Student: The target is a PB1 domain-containing protein from Schistosomatidae: MLAIKFFIYNPECSIPITYRLQWSLFKNMDWNKLIKKLHEITHKQYSGFTLTWNDGFHNCIITDVKDILRAVEYMQTKQLHHDDCLHIKVNSLPKSLPNENVFTISNSSK

The starting binder is a nanobody: QVQLVESGGGLVQPGGSLRLSCAASGFDIFLNRMSWVRQAPGEGFEWVSSISNIGETTDGDSAKGRFTTSRDDAKNTLYLQMSNLQPEDTGVYYCATRVYVPGRGLVESWGQGTQVTVSS

Computed backbone of the complex, before any changes:
Amino acid sequence: MLAIKFFIYNPECSIPITYRLQWSLFKNMDWNKLIKKLHEITHKQYSGFTLTWNDGFHNCIITDVKDILRAVEYMQTKQLHHDDCLHIKVNSLPKSLPNENVFTISNSSK
Amino acid sequence: QVQLVESGGGLVQPGGSLRLSCAASGFDIFLNRMSWVRQAPGEGFEWVSSISNIGETTDGDSAKGRFTTSRDDAKNTLYLQMSNLQPEDTGVYYCATRVYVPGRGLVESWGQGTQVTVSS
Repeated sequence: MLAIKFFIYNPECSIPITYRLQWSLFKNMDWNKLIKKLHEITHKQYSGFTLTWNDGFHNCIITDVKDILRAVEYMQTKQLHHDDCLHIKVNSLPKSLPNENVFTISNSSK
Repeated sequence: QVQLVESGGGLVQPGGSLRLSCAASGFDIFLNRMSWVRQAPGEGFEWVSSISNIGETTDGDSAKGRFTTSRDDAKNTLYLQMSNLQPEDTGVYYCATRVYVPGRGLVESWGQGTQVTVSS
């Protein structure tokens, strides 16, 4: 396993940002440091992220760094990608905007 | 260069204890499932135990209740604590894993082994 590739999807762009993380850097990374790095890459434009990986059959949710390590171990038995990297899909969650606040207020006044 | 080196074997009386170590170099073990395998004289290989990259252990029948596998990823080292050793536990103990090698994929890597001899 050469590295971890994060494919970061922006709602307004069909081409994801690719972030390649060396596993030597990941070794000492906790979940908060990872999420902080994703915020830096996306210029703090998003409220958060959902992370998934595909085991060849299903999209599997990632909720902590242990889930990433389990995915790496699984991939070492399957070799699912030609680039020999773990692929993680990152969906960027938009921030609450005034329009979303107005929509929320409208739903509350029903 | 990928290398696994076992140590801590020796001669022990029945009921005794030994702690085996496996030092890894040329790769970081923290991503890898690590395994202990043994071979008694004139016999095939027997799987002893494995430990996942998150520290979850799976033991073979011969290890249950007597052997404890652990890992120290900061020291890049795998351990096997053996207790209540019996003559049947005599053999060469190997550390094994699969290591990714660019251009070749996953390759089994084994150490040279360490001898454990249990006799009165």

Where do they meet, numbering each chain sequentially?

Tutor: Mostly on target helices carrying Trp23, Lys27 and the stretch from Lys66 to Thr77. The binder's CDR1 and CDR2 loops set hydrophobic side chains against target Trp23, Leu69 and Val72, while binder Asp28 and Arg33 form salt bridges with target Lys27 and Glu73. CDR3 reaches target Gln76 and Asp84. All structures and effects of swaps here are inferred from computer predictions, not measured. Each variant is compared with the parent sequence, the best design so far.

Student: What does Asn53→Leu/Ile54→Thr do in CDR2?

Tutor: Predicted binding is weaker, with no reliable pose. Binder Asn53 hydrogen-bonds to the backbone of target Leu69, which a leucine side chain cannot do. Threonine also offers less hydrophobic surface than Ile54 to target Lys66, Leu69 and Arg70. Either could matter.

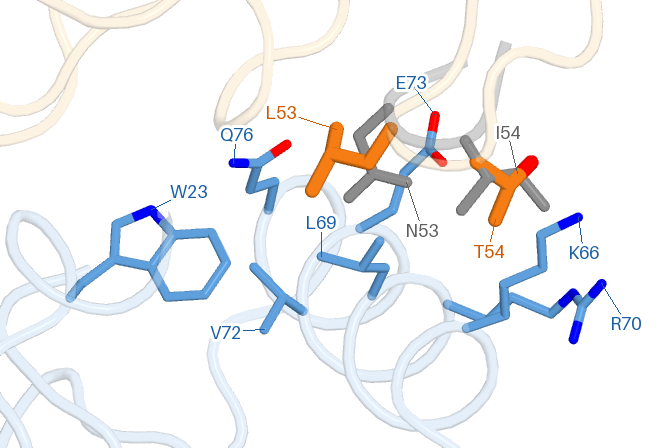
Asn53→Leu/Ile54→Thr near target Leu69, Arg70 and Glu73, with old side chains gray, new ones orange and target residues blue. Each close-up shows one of several predicted models, with close polar atoms joined by dashes; the text goes by what most predictions agree on, which may be fewer bonds.

Student: And Asn32→Tyr in CDR1 with Ile54→Val?

Tutor: Predicted affinity rises. Asn32 only grazes target Gln76, whereas the larger tyrosine rests against it. Val54 keeps isoleucine's partners, though binder Leu31 loses target Val72. The tyrosine is a plausible contributor, but the swaps come together, and both enter the parent sequence.

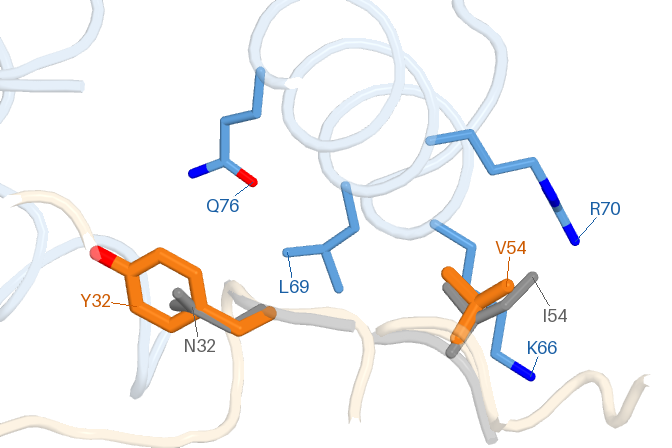
Asn32→Tyr/Ile54→Val with target Lys66, Leu69, Arg70 and Gln76.

Student: How about Phe30→Leu/Tyr32→Asn?

Tutor: That is expected to hurt badly. It removes two rings, one against target Trp23, Lys27 and Leu69, the other against Gln76. No dependable pose emerges to show which loss matters.

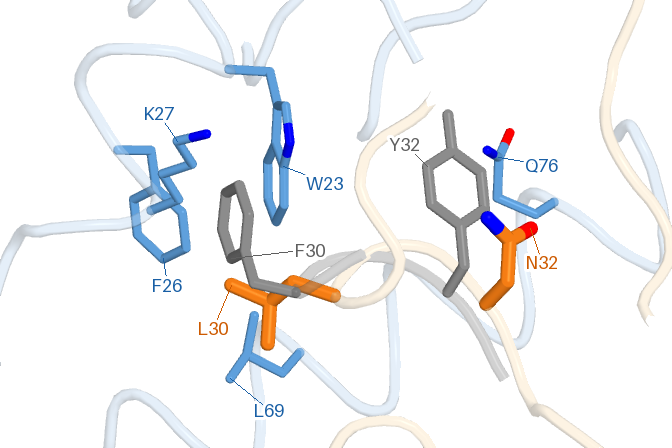
Phe30→Leu/Tyr32→Asn with target Trp23, Lys27, Leu69 and Gln76.

Student: What about Leu31→Met alone, in CDR1?

Tutor: Predicted binding is much weaker, and the pose becomes uncertain. Leu31 lies against target Trp23. Methionine is also hydrophobic, though more flexible, so the contacts don't explain so large a drop.

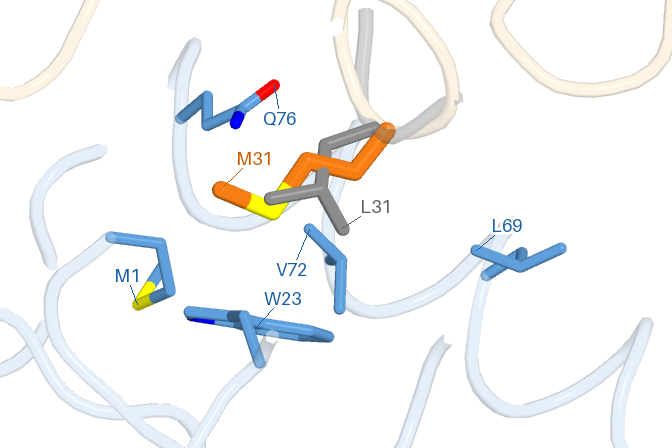
Leu31→Met with target Met1, Trp23, Val72 and Gln76.

Student: Does Leu106→Ser in CDR3 matter?

Tutor: It is predicted to be harmless. Leucine leans on target Gln76 and the small serine hardly reaches it, suggesting that this contact contributes little. The parent sequence keeps leucine.

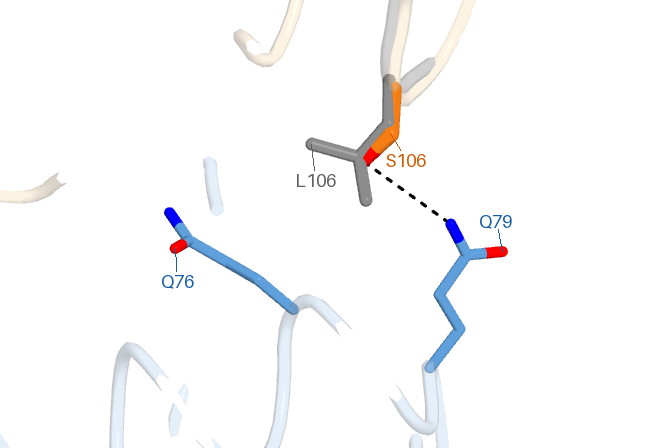
Leu106→Ser with target Gln76 and Gln79.

Student: Suppose Leu31→Met comes with Tyr100→Arg in CDR3?

Tutor: Predicted affinity falls, though less than with Met31 alone. Methionine touches target Trp23 and Val72. Arginine trades tyrosine's packing on target Met1, Leu2 and Asp84, and its hydrogen bond to Asp84, for a salt bridge to Asp84 and a hydrogen bond to the Gln76 backbone. Those links may help hold the pose.

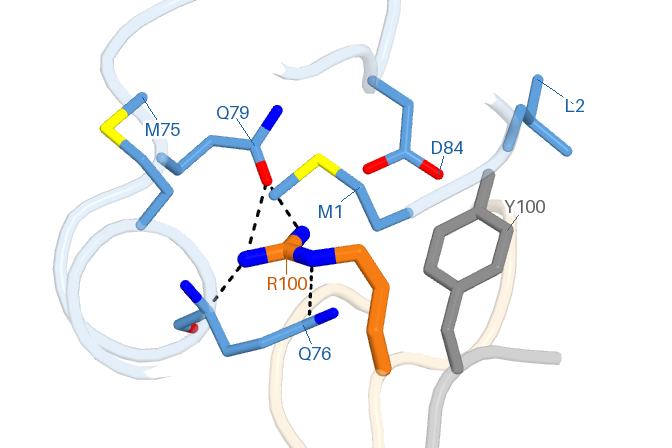
Tyr100→Arg with target Met1, Leu2, Gln76 and Asp84.

Student: And Tyr100→Phe?

Tutor: Predicted binding is essentially unchanged. Without the hydroxyl, the hydrogen bond to target Asp84 goes, but the ring still contacts target Met1 and Asp84, with Leu80 replacing Leu2. That bond seems dispensable. Tyrosine stays for now.

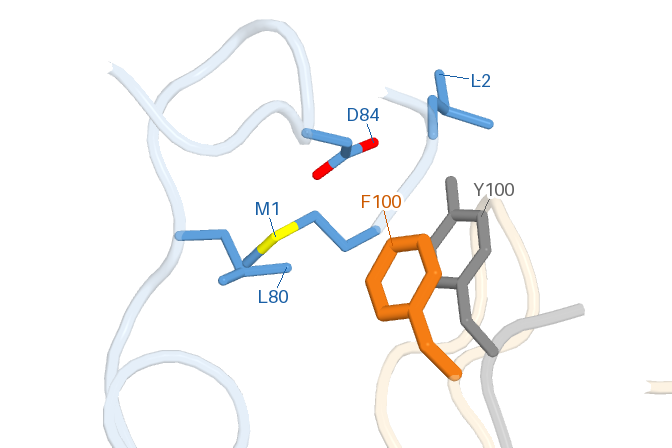
Tyr100→Phe with target Met1, Leu2, Leu80 and Asp84.

Student: What happens with Leu31→Met/Tyr32→Asn?

Tutor: The pair is predicted to be very harmful, leaving no trustworthy pose. It alters the contact with target Trp23 and takes the ring off Gln76. Met31 alone already costs heavily in this parent sequence, so we learn little about position 32.

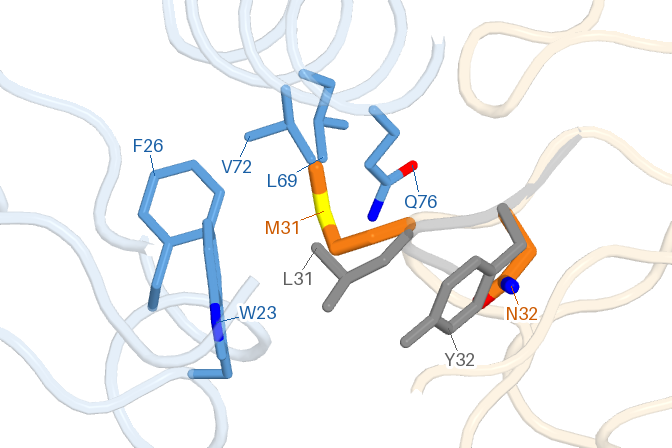
Leu31→Met/Tyr32→Asn, laid onto the parent sequence's pose, with target Trp23, Val72 and Gln76.

Student: Phe30→Tyr/Asn53→Gln looks conservative. How does it fare?

Tutor: Predicted affinity falls sharply, and no pose is convincing. Tyrosine brings a hydroxyl to the largely hydrophobic patch around target Trp23 and Leu69. Glutamine keeps the amide but adds a carbon, perhaps misplacing it for the bond to the Leu69 backbone.

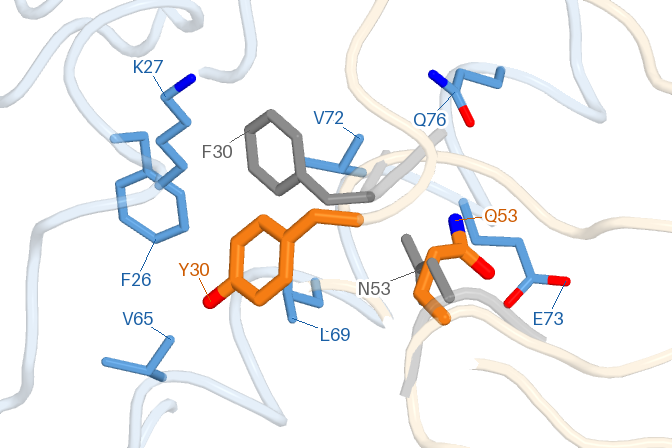
Phe30→Tyr/Asn53→Gln with target Phe26, Lys27, Leu69 and Glu73.

Student: What if the swap is Leu31→Ala?

Tutor: It is expected to hurt a great deal, and the binder's placement becomes unclear. A lone methyl group probably cannot cover target Trp23 as leucine does.

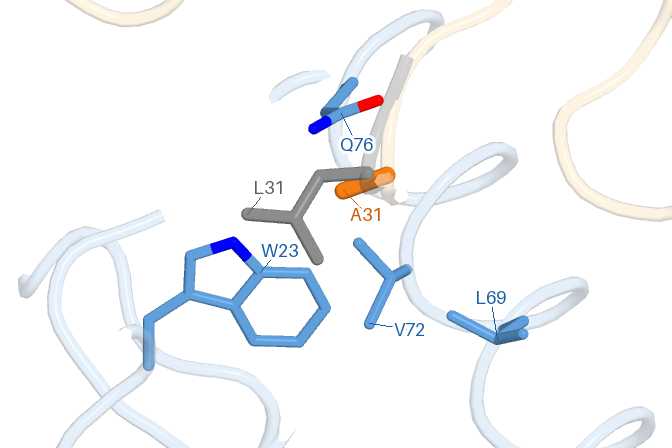
Leu31→Ala with target Trp23, Leu69, Val72 and Gln76.

Student: And two CDR3 swaps, Tyr100→Arg/Leu106→Ser?

Tutor: Together they are predicted to be harmless. Arg100 leaves target Met1 and Leu2, lies against Gln76 and Leu80, and forms a salt bridge with Asp84. Ser106 replaces packing with a hydrogen bond to the target's Gln76 backbone, and binder Leu31 regains target Val72. Gains and losses may cancel, and the parent sequence stands.

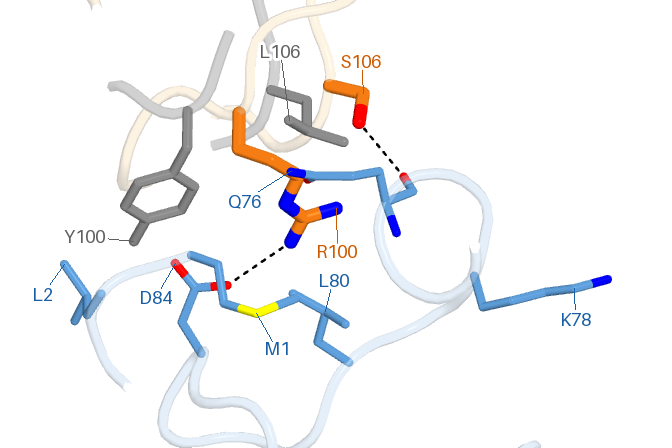
Tyr100→Arg/Leu106→Ser with target Met1, Gln76, Leu80 and Asp84.

Student: What about Phe30→Leu/Tyr100→Arg?

Tutor: Predicted binding is stronger, so both swaps join the parent sequence. Leu30 keeps target Trp23, Lys27 and Leu69 without needing a ring. Arg100 leaves the Asp84 area and hydrogen-bonds to target Gln79 and the Gln76 backbone.

Elsewhere, binder Asp28 gains a hydrogen bond to target Trp23, Leu31 reaches target Met1, and the backbone of binder Arg33 bonds to target Glu73. The binder seems to settle differently, and neither swap can take sole credit.

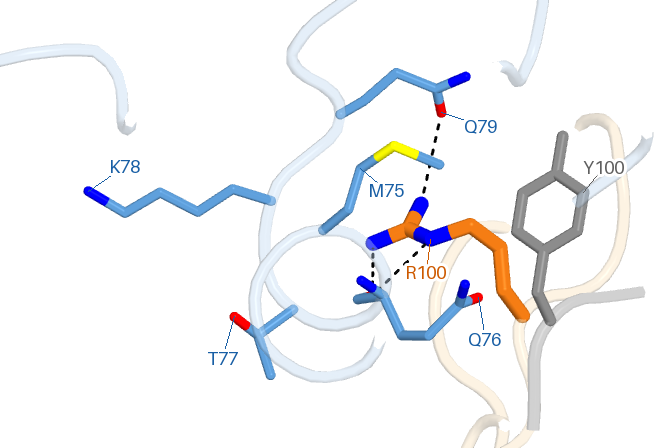
Tyr100→Arg, with the old binder laid onto the new pose, near target Gln76, Lys78 and Gln79.

Student: What does Leu31→Met do in this parent sequence?

Tutor: Here it is predicted to be helpful, and it is carried forward. Methionine keeps leucine's current partners, target Met1, Trp23 and Gln76, and adds Val72. Its longer, flexible chain may suit the space left once binder Phe30 becomes leucine, since every Met31 variant with Phe30 fares worse than its parent sequence. A swap's value can depend on its neighbors.

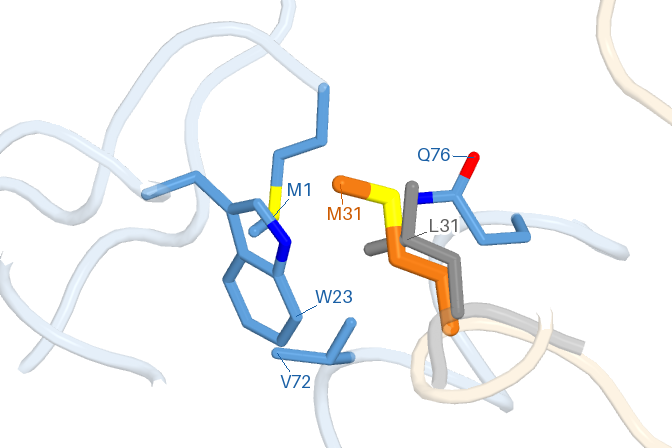
Leu31→Met with target Met1, Trp23, Val72 and Gln76.

Student: How does Asp28→Trp in CDR1 do with Arg100→Leu?

Tutor: Predicted affinity drops steeply, with no credible pose. Asp28 pairs with the positive charge of target Lys27 and hydrogen-bonds to Trp23, while Arg100 bonds to the target's Gln76 backbone. Tryptophan lacks the negative charge, and leucine's side chain cannot donate a hydrogen bond.

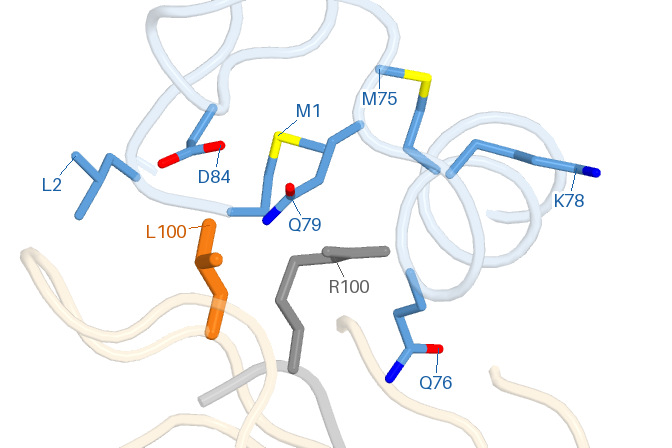
Arg100→Leu with target Met75, Gln76, Gln79 and Asp84.

Student: And smaller replacements, Asp28→Ala/Arg100→Val?

Tutor: These too are predicted to be very harmful, again without a reliable pose. Since small side chains fare no better, lost polar links are a likelier explanation than crowding alone. The two positions' shares remain unknown.

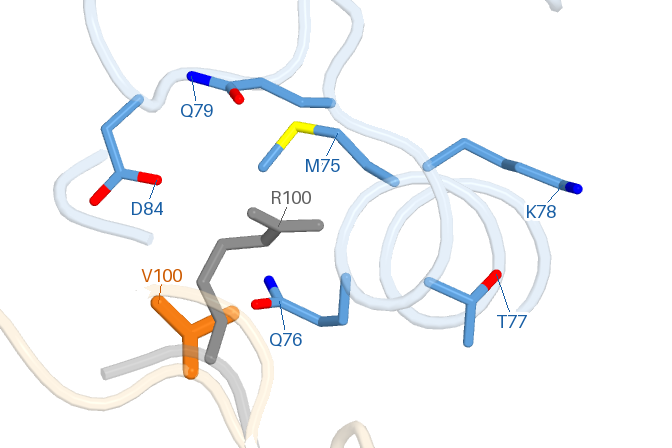
Arg100→Val, with the variant laid onto the parent sequence's pose, near target Gln76, Gln79 and Asp84.

Student: What about Leu30→Tyr?

Tutor: Predicted binding is far weaker. Tyrosine keeps target Lys27 and Leu69 but exchanges Trp23 for Phe26. Binder Asp28 loses its hydrogen bond to target Trp23, Met31 loses target Gln76, and Tyr32 loses a hydrogen bond it has by now formed with Gln76. The larger, more polar side chain seems to disturb much of CDR1.

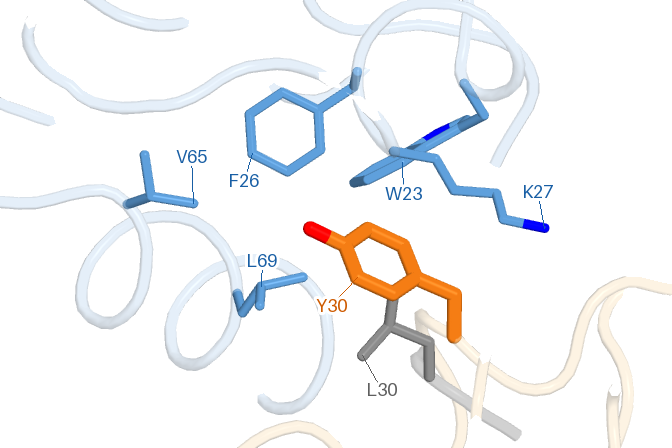
Leu30→Tyr with target Trp23, Phe26, Lys27 and Leu69.

Student: And Met31→Tyr/Val54→Trp?

Tutor: This is expected to hurt severely, and the pose is unresolved. Met31 sits among target Met1, Trp23, Val72 and Gln76, and Val54 against Lys66, Leu69 and Arg70. Rigid rings may be too bulky for one or both spaces.

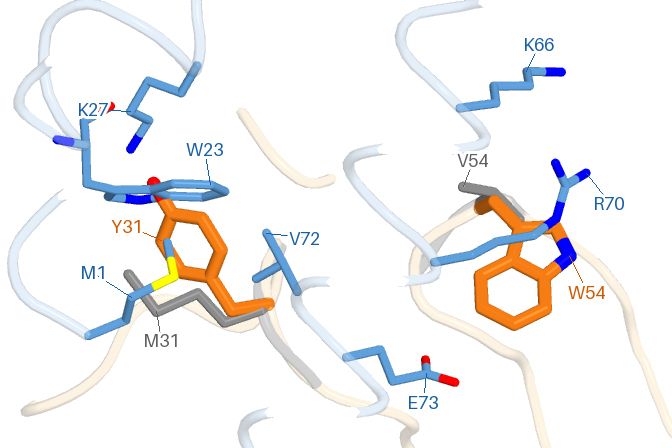
Met31→Tyr/Val54→Trp, laid onto the parent sequence's pose, with target Trp23, Lys66, Arg70 and Val72.

Student: Arg33→Lys in CDR1 keeps the charge. What follows?

Tutor: Predicted affinity falls. The binder's backbone hydrogen bond to target Glu73 survives, but the salt bridge and packing disappear. Arginine's longer reach and broad guanidinium group probably engage that carboxylate in a way lysine cannot.

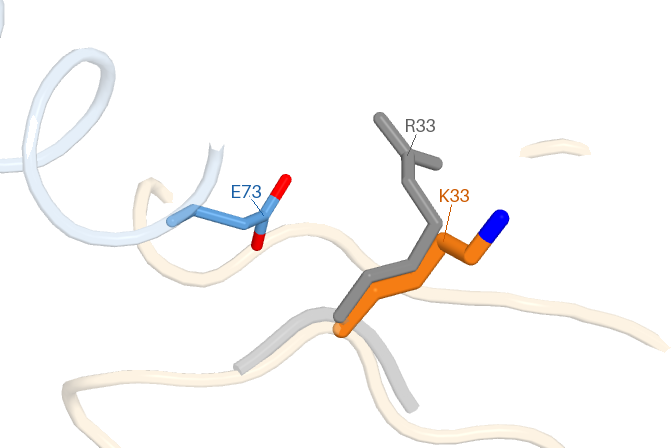
Arg33→Lys with target Glu73.

Student: What about Asn53→Leu/Val54→Trp?

Tutor: Predicted binding weakens greatly, with no believable pose. Leucine gives up the side-chain bond to the target's Leu69 backbone, and tryptophan may crowd Lys66 and Arg70. Both swaps appear in earlier unfavorable pairs, but neither appears alone.

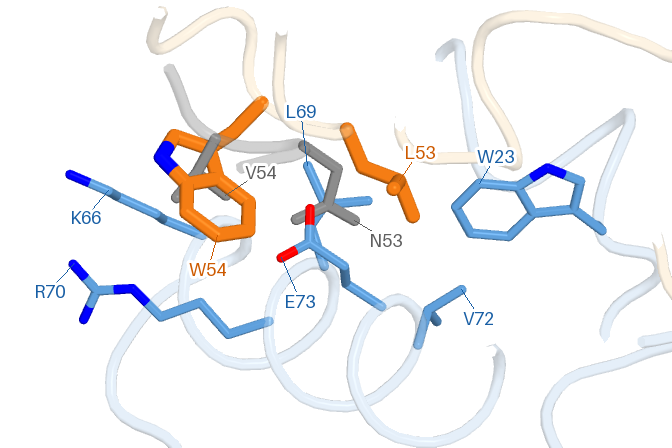
Asn53→Leu/Val54→Trp with target Lys66, Leu69, Arg70 and Glu73.

Student: Which design comes out best?

Tutor: The one with Phe30→Leu/Leu31→Met/Asn32→Tyr/Ile54→Val/Tyr100→Arg. Its predicted binding is much stronger than the starting binder's, though the modelled interface is only moderately certain.

Its sequence is: QVQLVESGGGLVQPGGSLRLSCAASGFDILMYRMSWVRQAPGEGFEWVSSISNVGETTDGDSAKGRFTTSRDDAKNTLYLQMSNLQPEDTGVYYCATRVRVPGRGLVESWGQGTQVTVSS

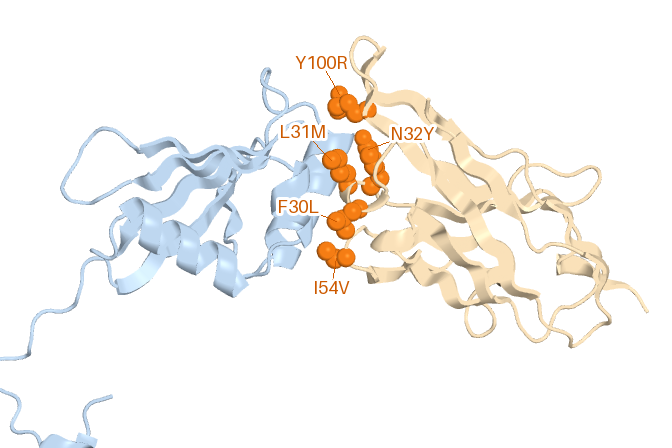
The whole final complex, with the target pale blue, the binder pale orange and the side chains that differ from the start as orange spheres.

Student: So what does this target want from a binder?

Tutor: The predictions favor medium-sized hydrophobic side chains over target Trp23, Leu69 and Val72: binder Leu30 and Met31, the methionine only alongside Leu30 and Arg100. Binder Val54 covers target Lys66, Leu69 and Arg70, and Tyr32 packs and hydrogen-bonds against target Gln76.

Around that core they favor well-placed polar groups: binder Asp28 for target Lys27 and Trp23, Arg33 for Glu73, Asn53 for the Leu69 backbone and Arg100 for the Gln76 backbone. Binder Glu56 also pairs with target Arg70, though no variant probes it. Position 106 looks tolerant, as does 100 in an earlier parent sequence.

The predictions argue against tyrosine at 30, alanine at 31 and lysine at 33. On the weaker evidence of paired swaps, they also disfavor large rings at 31 or 54, replacing Asn53, and removing the charges at 28 and 100 together.